User: The target is the bacterial urease accessory protein UreE.

Target sequence: MININERTWPTKKPAASLTLPFESRQKSRLRVMLDNGEEAGLFLPRGTLLRGGDCLLAEDGRVILVKAAAESTSTAYSSDPLLLMKACYHLGNRHIPVQIGENFVRYQHDHVLNDMIAAFGLKVKHELAPFEPESGAYHSHNHGGHHQSHSHDH

Starting nanobody, numbered sequentially along the chain: AVQLQASGGGFVQPGGSLRLSCAASGFTFSTYGMGWFRQAPGKEREFVSAINGDDDFTYYADSVKGRFTISRDNSKNTVYLQMNSLRAEDTATYYCAADDFFNIKANGWAYWGQGTQVTVSS

Predicted structure:
């Protein structure tokens, strides 16, 4: 079983890929199966969130591309930014992880939440899709363990 | 405060060249990798090129390989994208980004510039 200890800048094209759902991409220590069927162990720094498109360095020197697996999601569509902002606010108040796109908001499928969001006027679709919710401001915090450089401009 | 300011865009005929610049401030430039992404109207922001902090590795999307060259000048805190043999499909807003971890997707990058428009048309 090969060990994978870090995200990396790729020194070469990825030689393998690793497809994981959101729940698994949050774990820093996990036994996984590469997409080619090879077993591997993730031993990443605690608090690492893997996103689709990340590159990992395996102990054998291979670069491994992370892919976000399709999972059961609800996607709320609207061309009206105010409706999308309202959906994000109310889902956020319920501590629901939310993926935010230009014309959509996505969350893990839940028929009660679907009814609420549809009542705001958004078109809600249950679909299998990659789920990559907002990690918030903590993304830069994980890059060297703790310090966030940010502006008070907004 | 982290700031990335992309410039150098403009109007150019097919086959022409442009050089984009991205000036960075508010972080230790030499420890961060830099990347370029582009977004055409109605499309998702897509990866173009990246260069690591040590300037010893560059990576290119297949659609631009051989035509575009990424470089950096750590003494000026600036990353460049030399774009040659431009085509109509290169028309987009070009964004620079910074992160100490590579990601092929835009949503994996921590810091972003506002972008500069490149228009390739006869």
């Amino acid at each position: 079983m090969i060990n994978i200890n870090e995200r990396t800048w790729p020194t070469k094209k990825p030689a393998a890929s690793l497809t994981l759902p959101f729940e698994s991409r949050q774990k820093s220590r996990l036994r996984v199966m590469l997409d080619n069927g090879e077993e591997a162990g993730l031993f990443l720094p605690r608090g690492t969130l893997l996103r689709g498109g990340d590159c990992l360095l395996a102990e054998d020197g291979r670069v491994i591309l992370v892919k976000a697996a399709a999972e059961s999601t609800s996607t709320a569509y609207s061309s009206d930014p105010l409706l999308l902002m309202k959906a994000c606010y109310h889902l956020g108040n319920r501590h629901i992880p939310v993926q935010i796109g230009e014309n959509f908001v996505r969350y893990q499928h839940d028929h009660v939440l679907n009814d609420m969001i549809a009542a705001f006027g958004l078109k809600v679709k249950h679909e299998l899709a990659p789920f990559e919710p907002e990690s918030g401001a903590y993304h830069s915090h994980n890059h060297g363990g703790h310090h966030q450089s940010h502006s008070h401009d907004h | 405060a982290v700031q990335l300011q992309a410039s150098g865009g403009g109007f150019v005929q097919p086959g022409g060249s442009l050089r984009l610049s991205c000036a960075a401030s508010g972080f230790t430039f030499s420890t961060y990798g830099m990347g370029w992404f582009r977004q055409a109207p109605g499309k998702e922001r897509e990866f173009v090129s990246a260069i690591n902090g040590d300037d010893d590795f560059t990576y290119y999307a297949d659609s631009v390989k051989g035509r575009f060259t990424i470089s950096r000048d750590n003494s000026k805190n600036t990353v460049y994208l030399q774009m040659n043999s431009l085509r109509a499909e290169d028309t987009a807003t070009y964004y620079c980004a910074a992160d100490d971890f590579f990601n092929i997707k835009a949503n994996g990058w921590a810091y972003w510039g506002q972008g500069t428009q490149v228009t390739v048309s006869s």

Model: All structures and binding effects discussed here are computed predictions, not measurements.

User: What do F57→H in the binder's CDR2 and F102→Y and N103→Y in its CDR3 do?

Model: The starting design, our reference, has no reliable placement on the target, so the old residues' partners are unknown. The step gives a predicted loss. The variant cannot be placed either, leaving no contacts to explain the result.

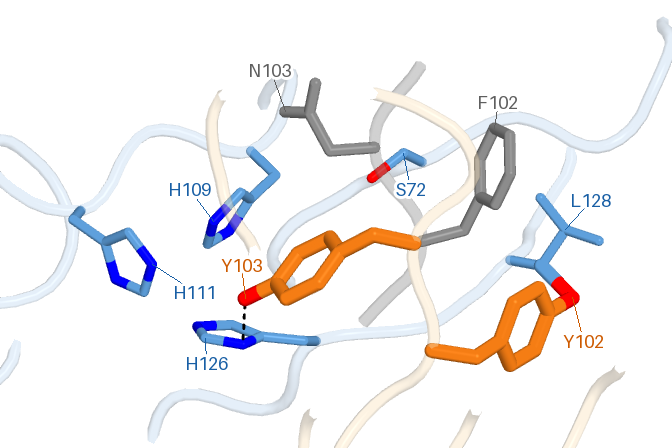
N103→Y and F102→Y, with the old binder overlaid on the new pose, show old side chains in gray, new ones in orange and target residues including H109 and H111 in blue. Each close-up shows one of several predicted models, with close polar atoms joined by dashes; a bond that most other predictions lack is treated as absent in the text.

User: What about F101→Q and I104→Q in CDR3?

Model: Neither old residue has known contacts. This variant is predicted to bind worse, and its position is uncertain. Two hydrophobic side chains become polar, which may remove useful packing surface.

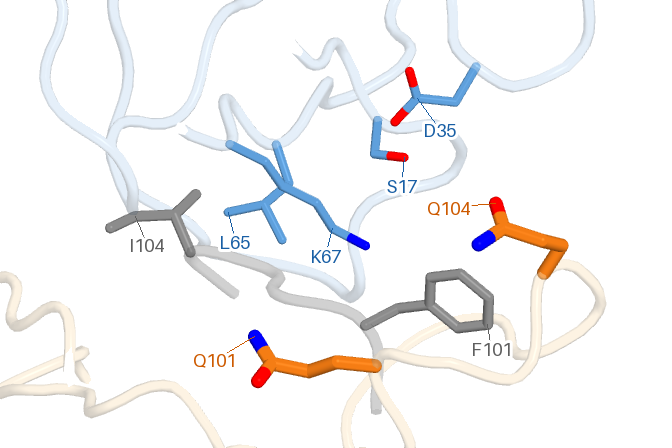
I104→Q and F101→Q appear with target S17, D35, L65 and K67, the old binder overlaid on the new pose.

User: And N52→W in CDR2 with D100→T in CDR3?

Model: What N52 and D100 touch is unresolved. The pair brings a predicted loss. It adds bulk and removes a negative charge, but without a dependable pose neither change can be blamed.

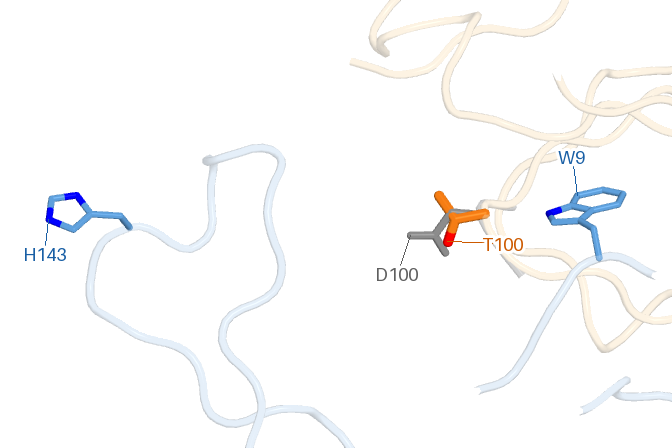
D100→T is shown with target W9 and H143.

User: How do G33→L in CDR1 and F101→H and G108→T in CDR3 fare?

Model: The old residues have no assignable partners. Binding is predicted to be worse, with the placement still unclear. Replacing two glycines could restrict the shapes the loops can adopt.

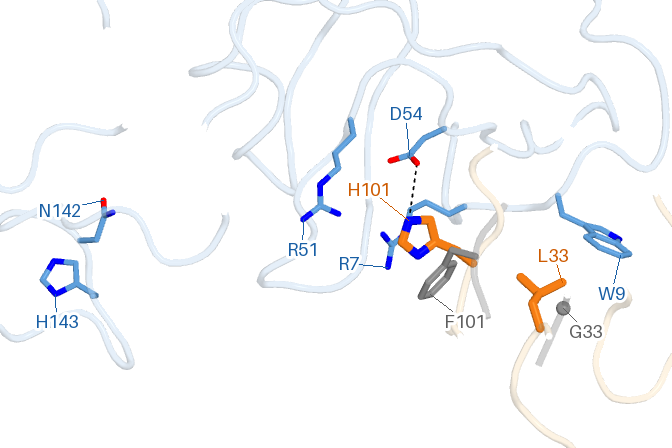
F101→H and G33→L are drawn with target residues including R7, W9 and R51.

User: Suppose CDR3 takes G108→P, A110→V and Y111→L.

Model: Contacts for the original three are unknown. The result is a predicted loss, again without a trustworthy pose. Proline and branched valine both constrain the backbone, which might not suit this end of the loop.

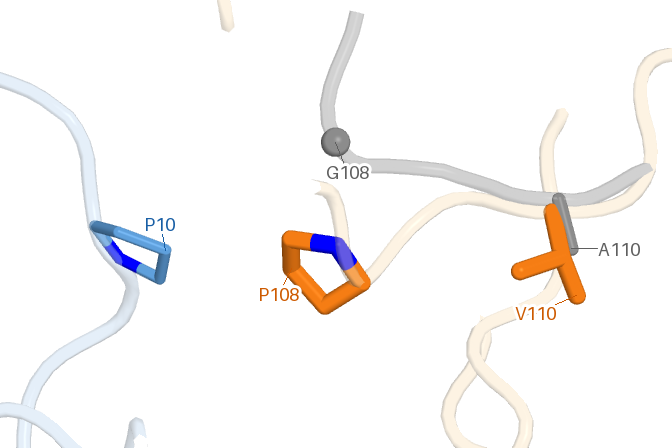
G108→P and A110→V appear with target P10, the old binder overlaid on the new pose.

User: What happens with G33→F in CDR1 and I51→Y in CDR2?

Model: Neither G33 nor I51 can be located against the target. The variant is predicted to bind worse. Two new rings could crowd the binder's own loops, though no reliable contacts support that reading.

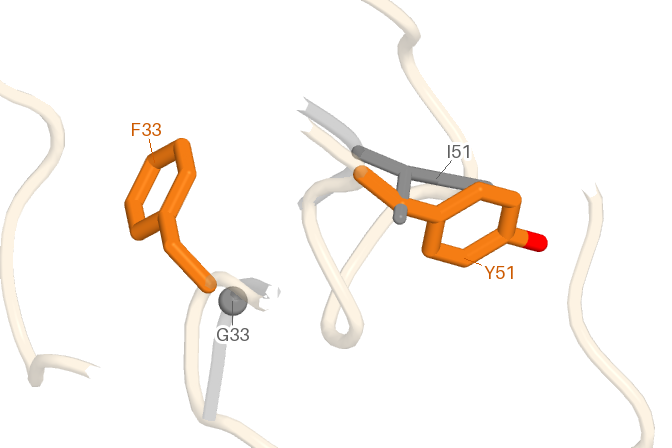
G33→F and I51→Y are shown with the old binder overlaid on the new pose and no target residue near enough to draw.

User: What of F57→D in CDR2, with D99→N and F102→R in CDR3?

Model: The old contacts are again undetermined. This is a predicted loss, so the start remains the reference. The variant has no settled position, and trading two aromatic rings for charges is only a possible cause.

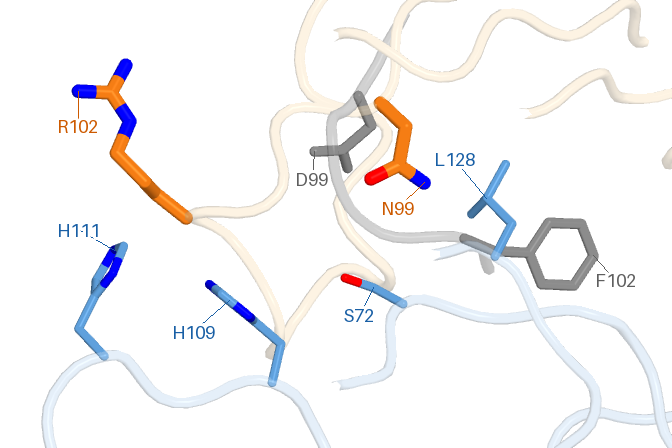
F102→R and D99→N appear with target S72, H109, H111 and L128, the old binder overlaid on the new pose.

User: How about I51→V in CDR2, with D99→Q and D100→Y in CDR3?

Model: None of the old residues has a known partner. The step gives a predicted gain and becomes the reference, carrying all three replacements forward. The binder now has a credible pose: Q99 and Y100 each form a backbone hydrogen bond with target W9, which V51 grazes. Removing two adjacent negative charges or trimming position 51 may help the loops settle, but their effects cannot be separated.

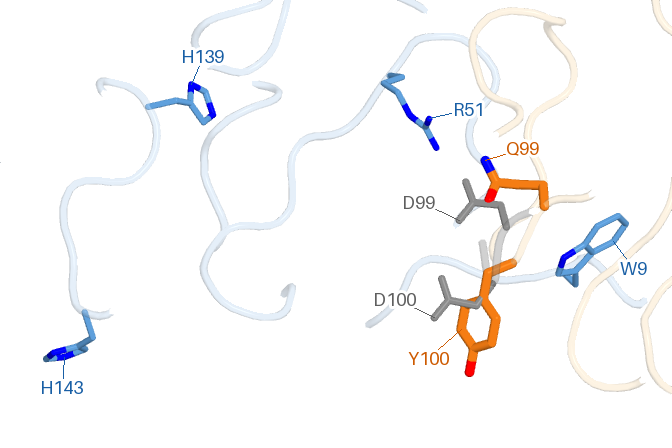
D100→Y and D99→Q are shown with target W9, R51, H139 and H143.

User: What do Y100→W, F101→M and F102→Y do in CDR3?

Model: Y100 has its backbone bond to target W9, F101 rests against target R7, and F102 lies against target W9, P10 and C55. The variant is predicted to bind worse and can no longer be placed reliably. Methionine lacks a flat face to lay against arginine, and tyrosine's hydroxyl may suit the largely nonpolar patch poorly.

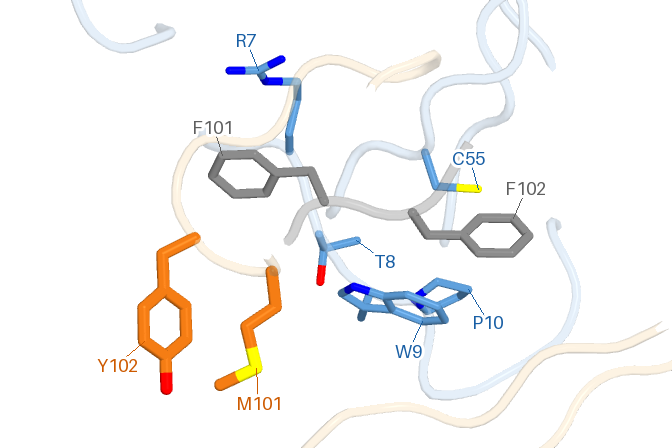
F102→Y and F101→M are overlaid on the reference pose beside target R7, W9, P10 and C55.

User: And V51→I in CDR2 with I104→H in CDR3?

Model: V51 brushes target W9, while I104 sits against target G53 and shares a backbone-to-backbone hydrogen bond with it. The predicted loss is large, and the new contacts are unresolved. Histidine could make the same backbone bond, so the trouble may be its polar ring fitting poorly, the extra bulk at 51, or both.

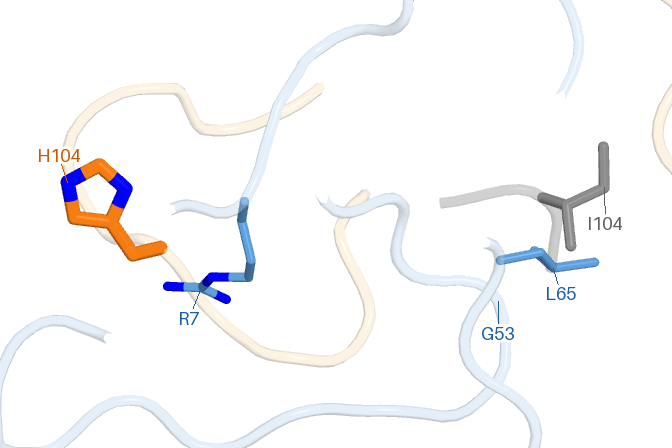
I104→H is overlaid on the reference pose beside target R7, G53 and L65.

User: What follows from Y100→M and N103→D in CDR3?

Model: Y100 bonds to target W9 through backbone. N103 nestles against target G53 and hydrogen-bonds to target D54 and the backbone of target G52. A predicted loss follows, with no dependable pose. Aspartate lacks asparagine's donor group and would put a negative charge beside target D54, a plausible cause, although M100 may contribute.

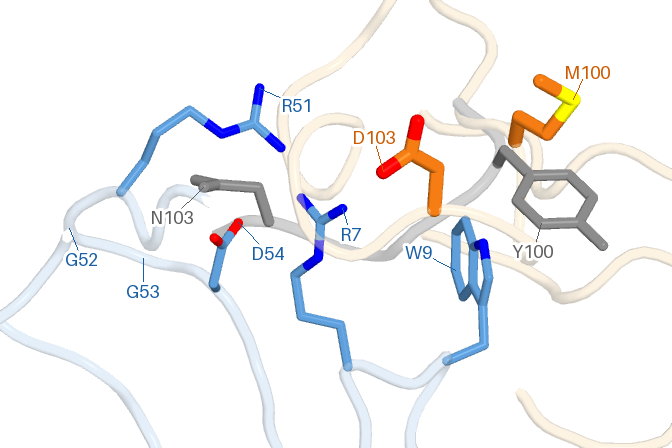
N103→D and Y100→M are overlaid on the reference pose beside target W9, G52, G53 and D54.

User: Consider F57→M in CDR2, with Y100→A and F102→V in CDR3.

Model: F57 lies along target P10, T11 and K12, Y100 bonds to target W9, and F102 covers target W9, P10 and C55. This variant is predicted to bind far worse, and its placement is uncertain. Removing three rings at once probably strips away too much packing surface.

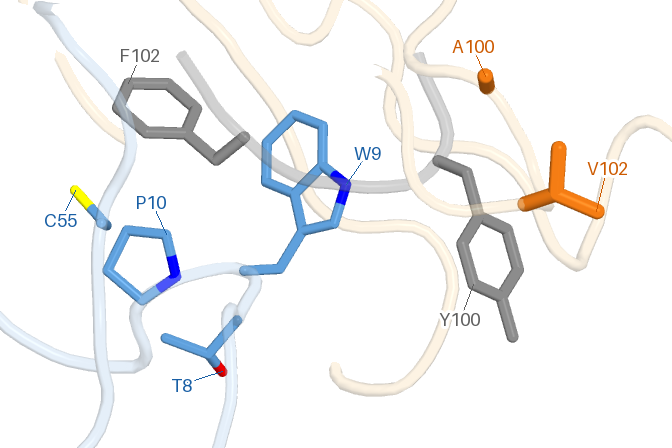
F102→V and Y100→A are overlaid on the reference pose beside target T8, W9, P10 and C55.

User: What about Y100→E and N107→D in CDR3?

Model: Y100 has the backbone bond to target W9, and N107 only skims target R51 and E132. The variant is predicted to bind better and becomes the reference with both replacements. E100 keeps the backbone bond, which needs no ring. D107 forms a salt bridge with target R51, though it also sits near the like charge of target E132. Binder Y59 now meets target W9 and P10, hydrogen-bonding to the latter's backbone, while binder F57 leaves that proline. The salt bridge may outweigh the repulsion, but neither replacement is tested alone.

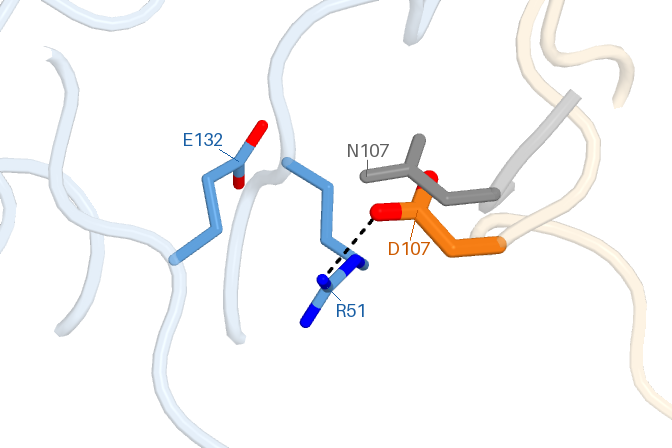
N107→D is shown with target R51 and E132.

User: How do V51→I and F57→S in CDR2 fare?

Model: V51 lightly touches target W9, and F57 leans on target T11. There is a large predicted loss. I51 keeps the light touch, while S57 hardly reaches target T11. Binder Y59 loses its hydrogen bond to target P10, and binder F102 its backbone bond with target T8, although binder D107 is no longer close to target E132. The lost packing and bonds may explain the result, without showing which replacement is responsible.

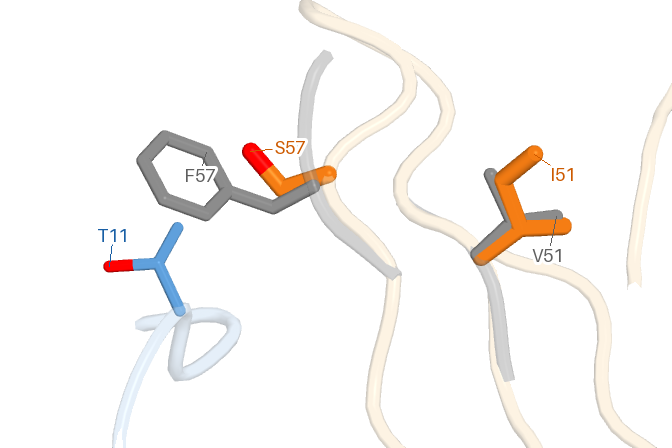
F57→S and V51→I appear with target T11, the old binder overlaid on the new pose.

User: And F57→S in CDR2 with Q99→D in CDR3?

Model: In the reference, F57 leans on target T11 and Q99 only grazes target W9. This step brings a large predicted gain, and both replacements enter the reference. D99 hydrogen-bonds to target H141, S57 just brushes target T11, and the pose shifts. Binder Y59 gives up target W9 and its hydrogen bond to target P10, and spreads along target T11, K12 and K13. Binder F102 loses its backbone bond with target T8.

Aspartate is a good acceptor for histidine and may anchor the shifted pose. Since F57→S and the same two broken bonds also accompany the previous step's loss, their effect seems to depend on context.

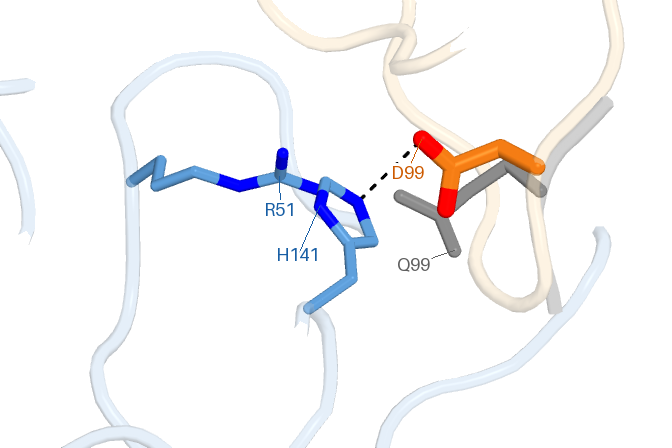
Q99→D is shown with target R51 and H141.

User: What do F101→R and F102→R do in CDR3?

Model: F101 rests on target R7, and F102 on target W9, P10 and C55. Binding is predicted to be far worse, with no reliable pose. One arginine would face a like charge and the other a mostly nonpolar patch, both probably unfavorable.

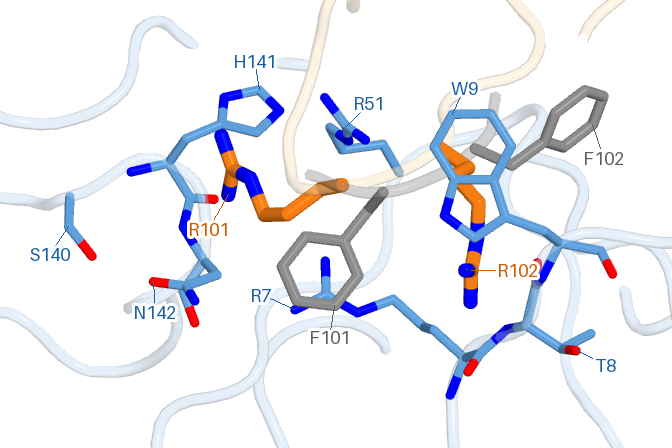
F102→R and F101→R are overlaid on the reference pose beside target residues including R7, W9 and R51.

User: Suppose S57→Y in CDR2 joins E100→D and F102→H in CDR3.

Model: S57 skims target T11, E100 has the backbone bond to target W9, and F102 covers target W9, P10 and C55. The outcome is a large predicted loss, and new contacts cannot be assigned. Smaller, more polar histidine may cover that patch poorly, while tyrosine at 57 might crowd the shifted pose.

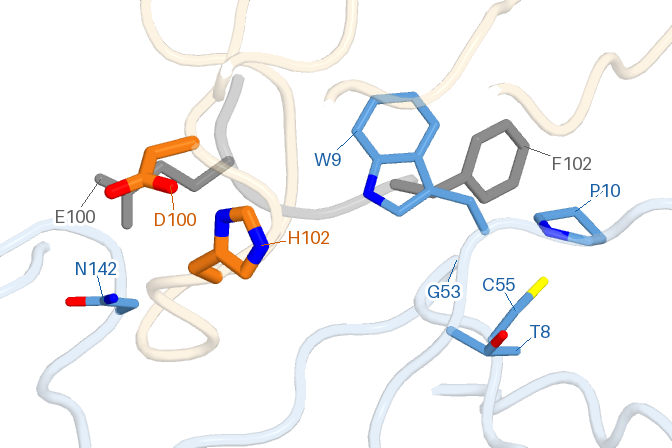
F102→H and E100→D are overlaid on the reference pose beside target residues including W9, P10 and C55.

User: What happens with F102→I, I104→Q and K105→T in CDR3?

Model: F102 covers the same patch, and I104 touches and bonds to target G53. K105 lies across target G52 and G53 and forms a salt bridge with target E132. The variant is predicted to bind far worse and cannot be positioned with confidence. Losing a ring, a hydrophobic side chain and a charge pair together probably undermines the loop's fit.

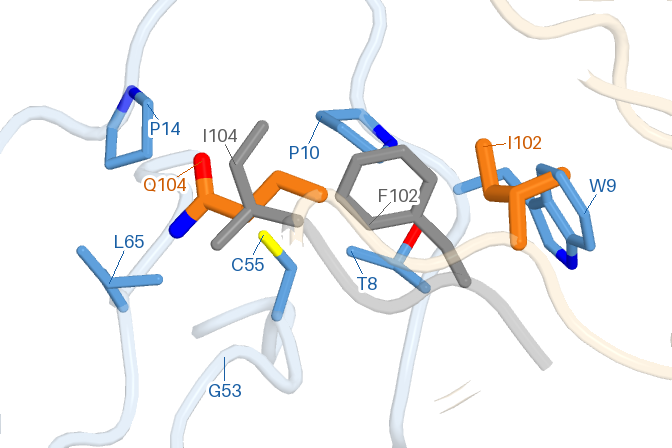
F102→I and I104→Q are overlaid on the reference pose beside target residues including W9, P10, G53 and C55.

User: Which design is best overall?

Model: It is the reference formed by F57→S and Q99→D, which has a confidently modelled interface and is predicted to bind far better than the start. It differs from the start by I51→V, F57→S, D100→E and N107→D, with position 99 back at aspartate.

Its sequence: AVQLQASGGGFVQPGGSLRLSCAASGFTFSTYGMGWFRQAPGKEREFVSAVNGDDDSTYYADSVKGRFTISRDNSKNTVYLQMNSLRAEDTATYYCAADEFFNIKADGWAYWGQGTQVTVSS

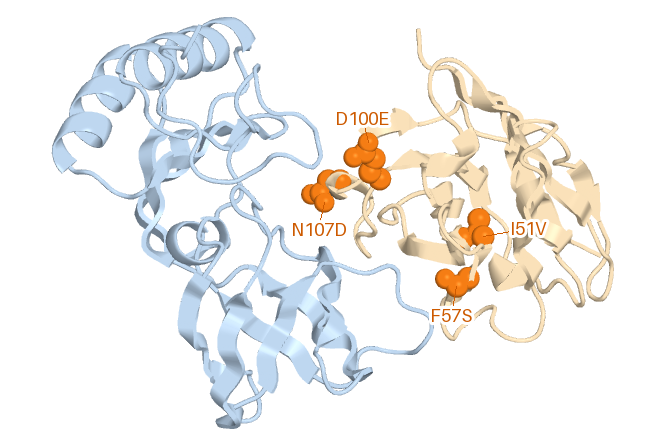
The whole complex shows the target in pale blue and the binder in pale orange, with side chains that differ from the start as orange spheres.

User: What does this target want from a binder?

Model: The predictions favor an interface carried by CDR3. Aromatic F101 meets target R7, and F102 covers target W9, P10 and C55. Neutral, hydrogen-bonding N103 and hydrophobic I104 engage the target's G52 to D54 stretch, positive K105 pairs with target E132, and D99 bonds to target H141 alongside binder A110. E100 and G108 contribute backbone bonds. Acidic D107 pairs with target R51 when introduced, though it is not among the best design's main contacts.

Binder A50, N52 and W109 also surround target W9, aromatic Y59 follows target P10 to K13, and framework D62 forms a salt bridge with target K13.

The predictions favor valine over isoleucine at 51, and accept serine at 57 alongside V51 and D99. They argue against replacing the phenylalanines at 101 and 102, putting an acid at 103, or making 104 polar. Every step combines replacements, so these preferences for single positions remain inferences.